# Side-chain swaps in a minibinder against Group-specific protein

Target, Group-specific protein: METQMRNYGIIDREGRHLLELEIDNEIKVMAIFSEIEDANRVLYKYDFDKQGFRVIELQPLEKKL

Starting binder: SPPKEVELSEAEQERFARYYRQAEDLLDLRGMNVPLVFSVTREVGGRERPDLLVVPLRKNGEEVMRAFDVSGYSSSEEALAAVQREIRALAENQ

Here is the predicted structure of the unmutated complex.
């Protein structure tokens, strides 16, 4: 059984769209990180920060009672 | 309604395994725990719409690509949130 507690993504400045990289026709990849340090490494290594992207913690959908 | 899991053929499993390795190389991710999520889209009326989300999940130490029908969602972000909720719910029932 796999458990995911917290995830981080790379999101645009407006906080609306996760970074997606085209890997093939009509197929894009989103990198979802378990550790914030890994997200930051990718953000800065490829200058995504200079393109306006930033790291965000992805929020789980709240359970309805 | 929640996204429904769809079965990937053996050829599709192999294709997404190749995409995974390609993305790992592109982003230099070896040695990191980065679950890569693939968004398959299709054009509807000249715009891209989500079709499938393909997620690598580990179960008992084995990584398996699992696909979810997300054609009912308007964006990859909404599709991802719904799939994460579904995966979490399935894990809680085990």
């Amino acid at each position: 059984m796999e458990t995911q507690m917290r995830n981080y993504g790379i999101i645009d400045r407006e906080g609306r769209h996760l970074l997606e990289l085209e890997i093939d026709n009509e197929i894009k990849v989103m990198a979802i990180f378990s550790e914030i340090e890994d997200a930051n490494r990718v953000l800065y290594k490829y200058d995504f920060d200079k393109q306006g992207f930033r790291v965000i913690e992805l929020q789980p959908l709240e359970k309805k009672l | 309604s929640p996204p429904k899991e769809v079965e990937l053929s053996e050829a599709e499993q192999e294709r997404f395994a190749r995409y995974y390795r390609q993305a790992e190389d592109l982003l230099d991710l070896r040695g990191m725990n980065v679950p890569l999520v693939f968004s398959v889209t299709r054009e509807v009326g000249g715009r891209e719409r989500p079709d499938l989300l393909v997620v690598p999940l580990r179960k008992n130490g084995e990584e398996v690509m699992r696909a979810f029908d997300v054609s009912g969602y308007s964006s990859s972000e909404e599709a991802l949130a719904a799939v994460q909720r579904e995966i979490r719910a399935l894990a809680e029932n085990q």

All structures and outcomes here are computed predictions, not measurements, and real binding may differ.

## Trial 1: V37W

V37W ranks far worse than the starting design, which remains the template, the best design so far. In the binder's first strand, V37 makes a backbone hydrogen bond with target M30 and rests against that residue. The variant has no reliable predicted pose, perhaps because tryptophan is too bulky to fit where the two strands pair.

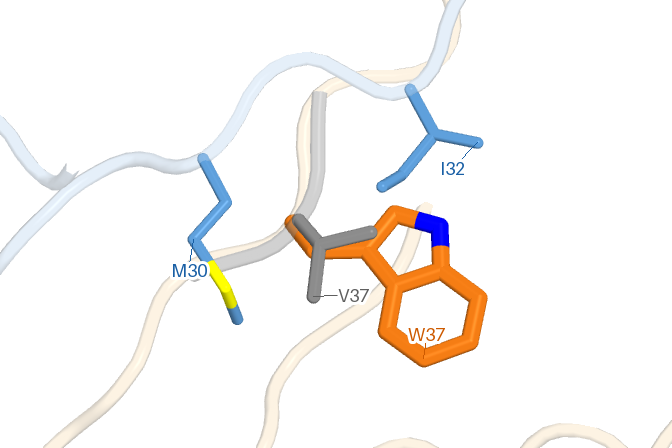
V37W is shown with the old side chain in gray, the new one in orange, and target M30 and I32 in blue. Dashes in these pictures mark polar contacts in a single prediction; the text goes by what most predictions agree on, which may be fewer bonds.

## Trial 2: S39V

With S39V, the design ranks better and becomes the template. This first-strand position keeps its backbone hydrogen bond with target K28, while binder E77 moves near the like-charged target E20. Neither explains the gain. Valine favors strand conformations, so it may steady the existing pairing.

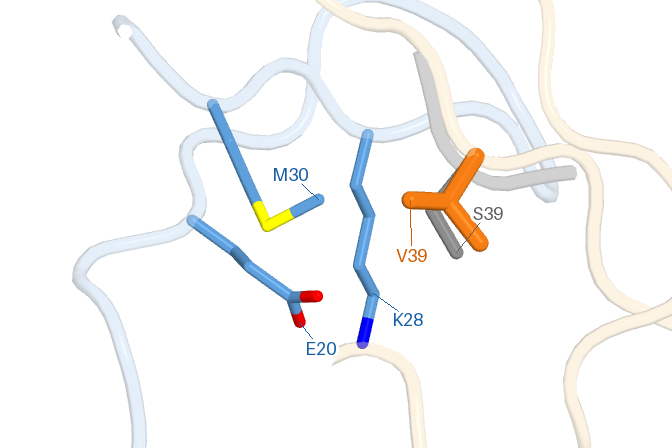
S39V is shown with target E20, K28 and M30.

## Trial 3: E77W

E77W ranks worse and is dropped. In the binder's second helix, E77 lies against target H17 and L18 and hydrogen-bonds to the L18 backbone. Tryptophan removes the charge near target E20 and touches target I11, R16, L18, I56 and L58, but loses that bond. The wider contact apparently fails to offset the lost bond and the cost of fitting so large a ring.

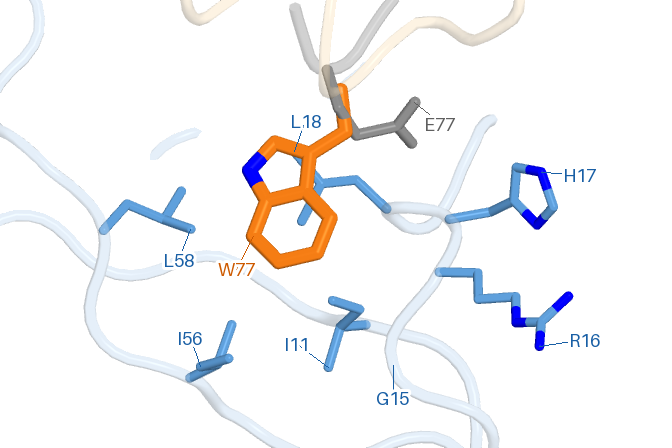
E77W appears among target residues including I11, R16, H17, L18, I56 and L58.

## Trial 4: V34E and E43G

Together, V34E and E43G rank far worse, so the template stays. Binder V34 sits in a loop against target A31 and F33, whereas E43, in the first strand, only grazes target E26. The variant cannot be placed with confidence. A charge on that nonpolar patch is a plausible cause, but glycine may also loosen the strand.

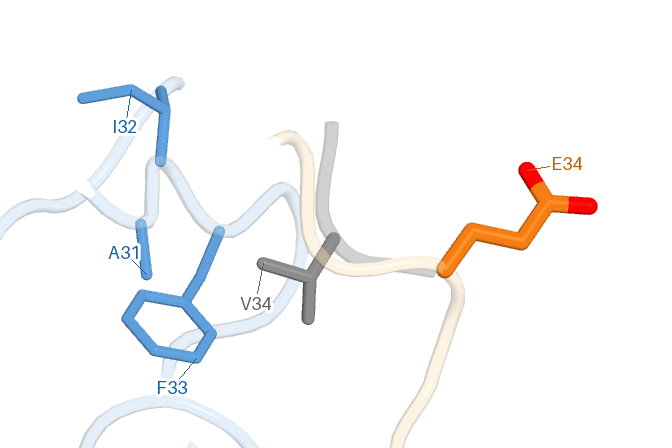
V34E is overlaid on the earlier design's pose, beside target A31, I32 and F33.

## Trial 5: E77Y

E77Y ranks about level with the template and is not kept. Tyrosine contacts target I11 and L18, giving up glutamate's hydrogen bond to L18 and its likely repulsion from target E20. Binder P35 also gains a backbone hydrogen bond with target I32. Gains and losses seem to cancel, and this ring may be easier to accommodate than tryptophan's.

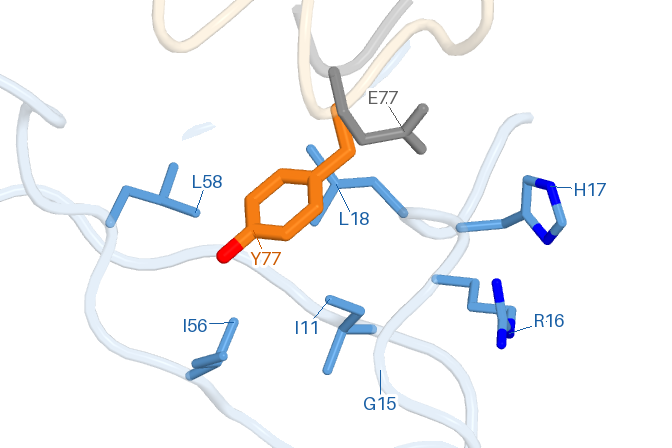
E77Y is drawn with target residues including I11, H17 and L18.

## Trial 6: L53W

The swap L53W ranks far worse and is discarded. In the binder's second strand, L53 hardly reaches target M30, while tryptophan presses against it. Elsewhere, binder L27 and N33 lose hydrogen bonds to target Y46 and S34, respectively, and binder F38 leaves target I23. The added bulk probably pushes other parts of the interface out of place.

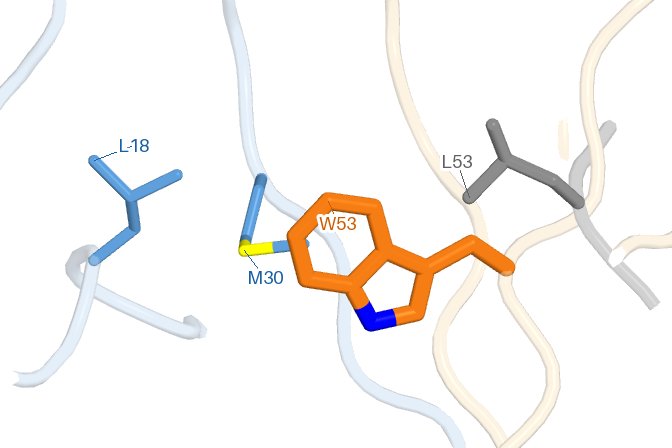
L53W is shown beside target L18 and M30.

## Trial 7: L26Q and V39I

Combining L26Q with V39I ranks worse, and neither is kept. In the binder's first helix, L26 hydrogen-bonds through its backbone to target Y46, whereas glutamine only brushes target L21, I23 and Y46. Binder I39 retains the pairing with target K28 and meets target M30, which binder S76 no longer rests against. Either a loosened helix contact or crowding around M30 could be responsible.

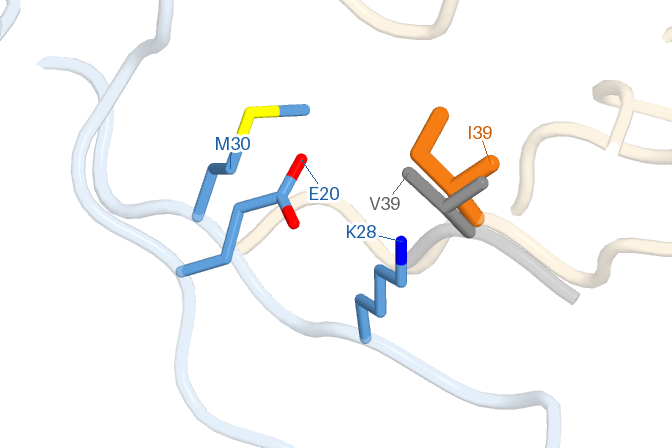
V39I appears with target E20, K28 and M30.

## Trial 8: E77T and Q84L

E77T with Q84L ranks better, and both enter the template. In the second helix, threonine preserves the hydrogen bond and packing with target L18 without placing a negative charge near target E20. Binder Q84 only skims the target, whereas leucine lies against target R6 and E62.

Nearby, binder A81 gains contact with target L65, and binder R85 bonds to the backbone of target E62. The helix may be better seated, though neither swap can be credited alone.

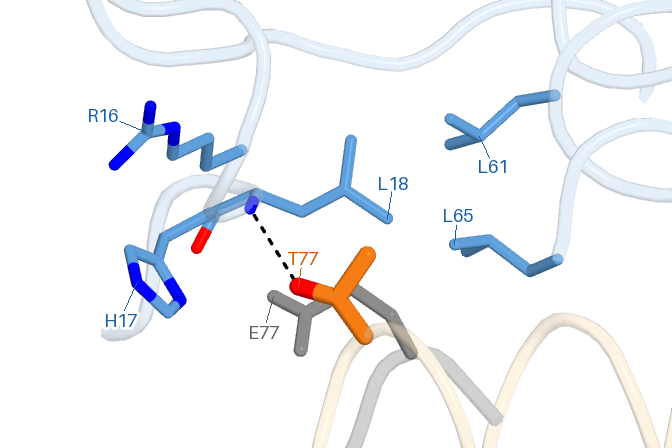
E77T is shown with target R16, H17, L18, L61 and L65.

## Trial 9: E92R

E92R ranks better and is carried forward. Near the end of the binder's second helix, neither glutamate nor arginine touches the target consistently, so contacts do not explain the gain. The charge reversal might suit the target's net negative charge or affect the helix itself.

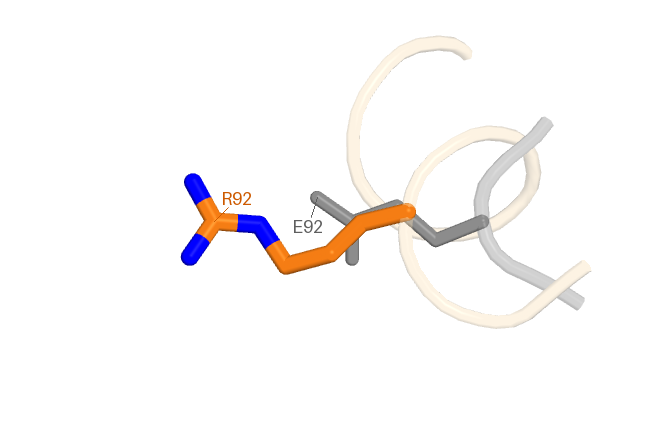
E92R is shown with no target residue close enough to draw.

## Trial 10: R85A and R88Q

With R85A and R88Q, the design ranks worse, and the template keeps both second-helix arginines. R85 hydrogen-bonds to the backbone of target E62 and L65. R88 bonds to the backbone of target R6 and forms a salt bridge with E62. In their place, alanine grazes target P60, and glutamine touches target M5 and bonds to target N7. These seem poorer substitutes, though this trial cannot divide the cost between the swaps.

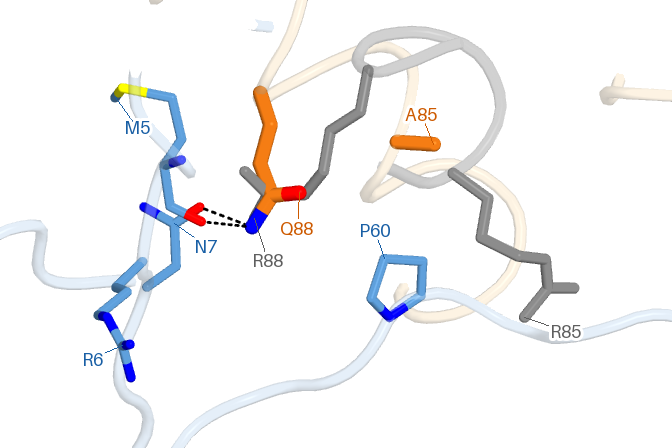
R85A and R88Q appear with the old binder overlaid on the new pose, near target M5, R6, N7 and P60.

## Trial 11: L27V and V39A

L27V plus V39A ranks far worse and is set aside. In the template, L27 of the first helix nestles against target L21 and Y46, while V39 pairs with target K28 and by now also touches target M30. No dependable pose emerges for the variant. Both swaps shrink nonpolar side chains and suit their helix or strand less well, so either could undermine the interface.

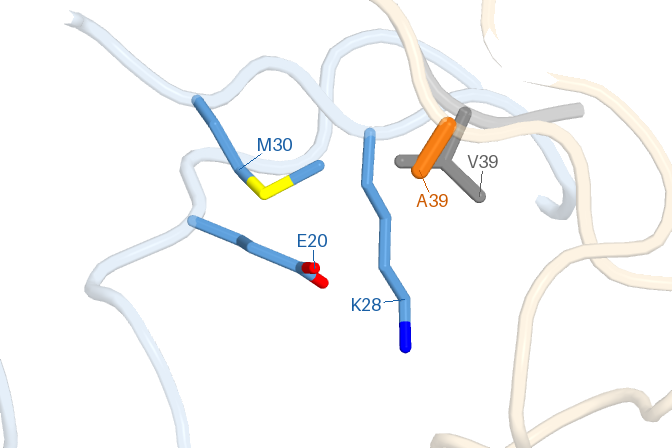
V39A is drawn with target E20, K28 and M30.

## Trial 12: P35R and E48R

The pair P35R and E48R ranks about the same, leaving the template unchanged. At binder loop position 35, packing against target R6 and I32 gives way to a backbone hydrogen bond with I32. In the second strand, binder position 48 trades a salt bridge with target K28 for one with target E26. The target offers a partner for either charge here, which may explain the tolerance, although the swaps could also offset each other.

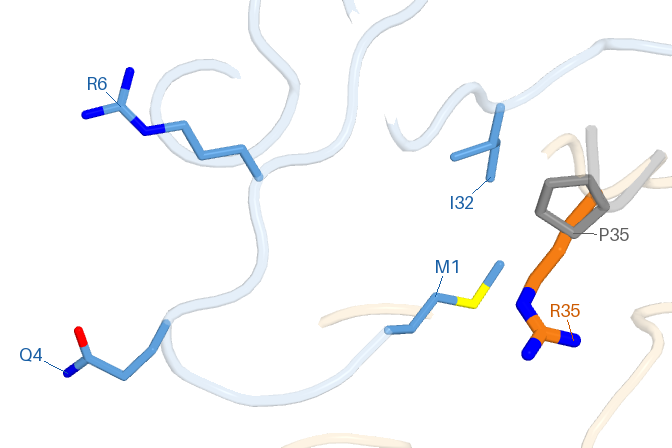
P35R is shown with target M1, Q4, R6 and I32.

## Trial 13: L27A

On its own, L27A ranks far worse and is dropped. Alanine keeps the backbone hydrogen bond to target Y46 but loses leucine's packing against target L21 and Y46. Farther away, binder P35 and P56 lose contacts with target R6. Leucine therefore appears to be a hydrophobic anchor that helps position the whole binder, which also fits the result for L27V with V39A.

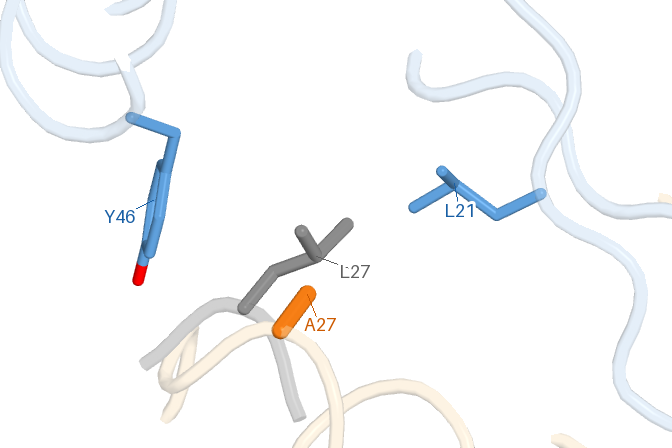
L27A appears beside target L21 and Y46.

## Trial 14: R88Q

R88Q alone ranks worse, so arginine stays. Glutamine still rests against target E62, but the salt bridge is gone, along with the contact with target Q59 and the hydrogen bond to the backbone of target R6. Arginine's charge and reach both seem useful at this part of the second helix.

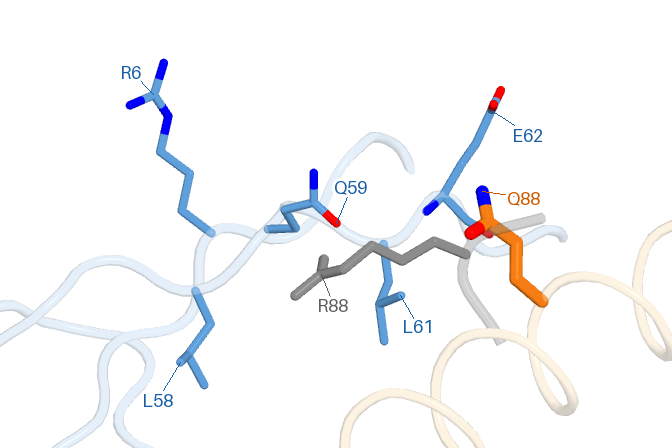
R88Q is shown with target R6, L58, Q59, L61 and E62.

## Trial 15: V55Q and S76R

The design carrying V55Q and S76R ranks far worse and is not retained. Binder V55, in the second strand, scarcely meets target R6. Binder S76, in the second helix, hydrogen-bonds to target E20 and sits against target M30. With no trustworthy pose for the variant, the cause is uncertain: arginine may not fit in serine's space, or glutamine may disturb the binder's own packing.

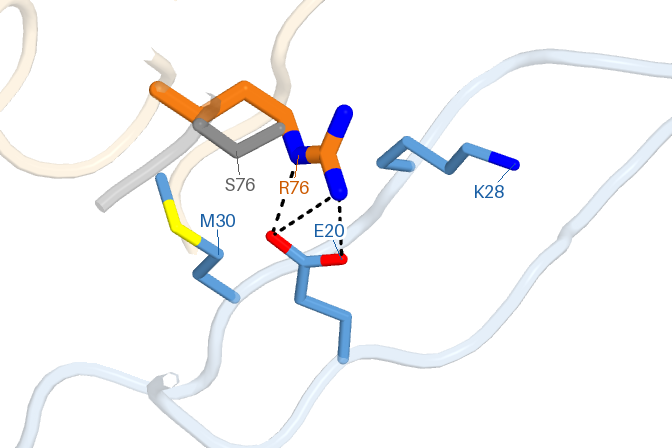
S76R is drawn with target E20, K28 and M30.

## Trial 16: L57I and E78D

L57I together with E78D ranks worse, and the template stands. Binder L57, in the second strand, lightly touches target R6, and E78, in the second helix, grazes target L65. Neither replacement holds a steady contact. Binder P35 and P56 also lose contacts with R6, and binder A81 with target E62. Even these conservative swaps may shift the fold, as aspartate is a poorer helix former and isoleucine branches closer to the backbone.

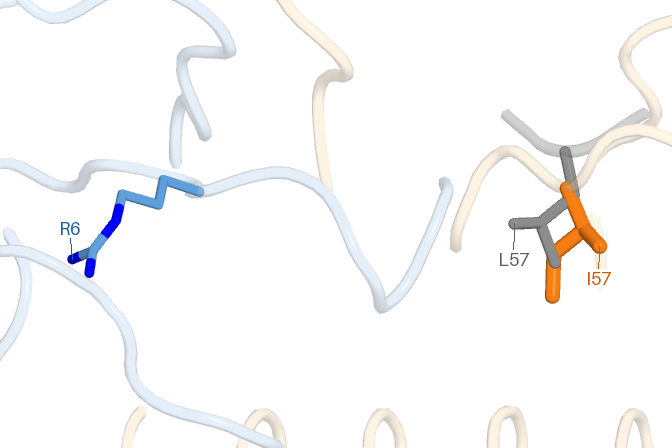
L57I is shown near target R6.

## Trial 17: R85A

By itself, R85A ranks worse and is not adopted. Alanine cannot make arginine's hydrogen bonds to the backbone of target E62 and L65. Binder P56, L84 and R88 also lose contacts with target R6, suggesting that R85 helps hold this whole region against the target.

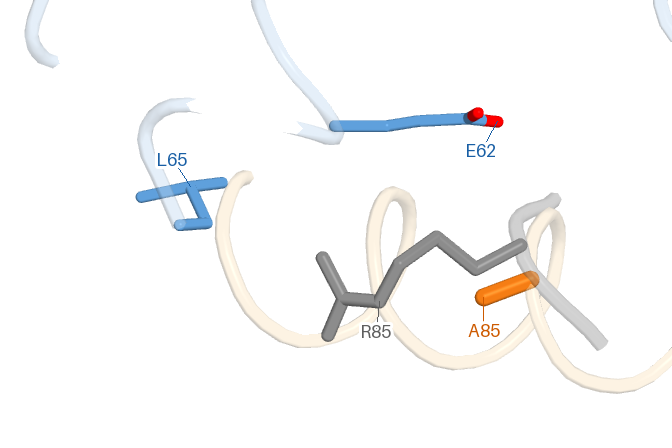
R85A appears with target E62 and L65.

## The resulting design

The best design carries S39V, E77T, Q84L and E92R. It ranks far better than the start, and its interface is predicted with confidence.

Final sequence: SPPKEVELSEAEQERFARYYRQAEDLLDLRGMNVPLVFVVTREVGGRERPDLLVVPLRKNGEEVMRAFDVSGYSSSTEALAAVLREIRALARNQ

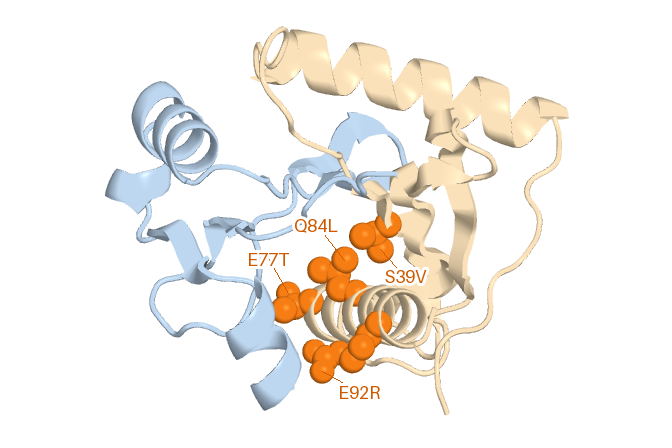
The whole final complex shows the target in pale blue and the binder in pale orange, with side chains that differ from the start as orange spheres.

## What this target wants from a binder

The predictions favor a binder strand that pairs through positions 37, 39 and 41 with target M30, K28 and E26, with compact valines at 37 and 39. They also favor a leucine at binder position 27 against target L21 and Y46. Nonpolar binder V34 covers target A31 and F33, though its role is not tested alone.

Along the binder's second helix, the preferred design has small hydroxyl side chains at 76 and 77, bonding to target E20 and L18, and leucine at 84 against target R6 and E62. Support for these comes from paired swaps. Arginines at 85 and 88 each matter in their own right around target E62, and arginine at 92 helps without a steady contact.

The predictions disfavor tryptophan at binder positions 37, 53 and 77, trimming L27, and removing the arginine at 85 or 88. Paired swaps also caution against a charge at 34 or bulk at 76. Extra local contact is no sure gain, particularly when it costs existing hydrogen bonds.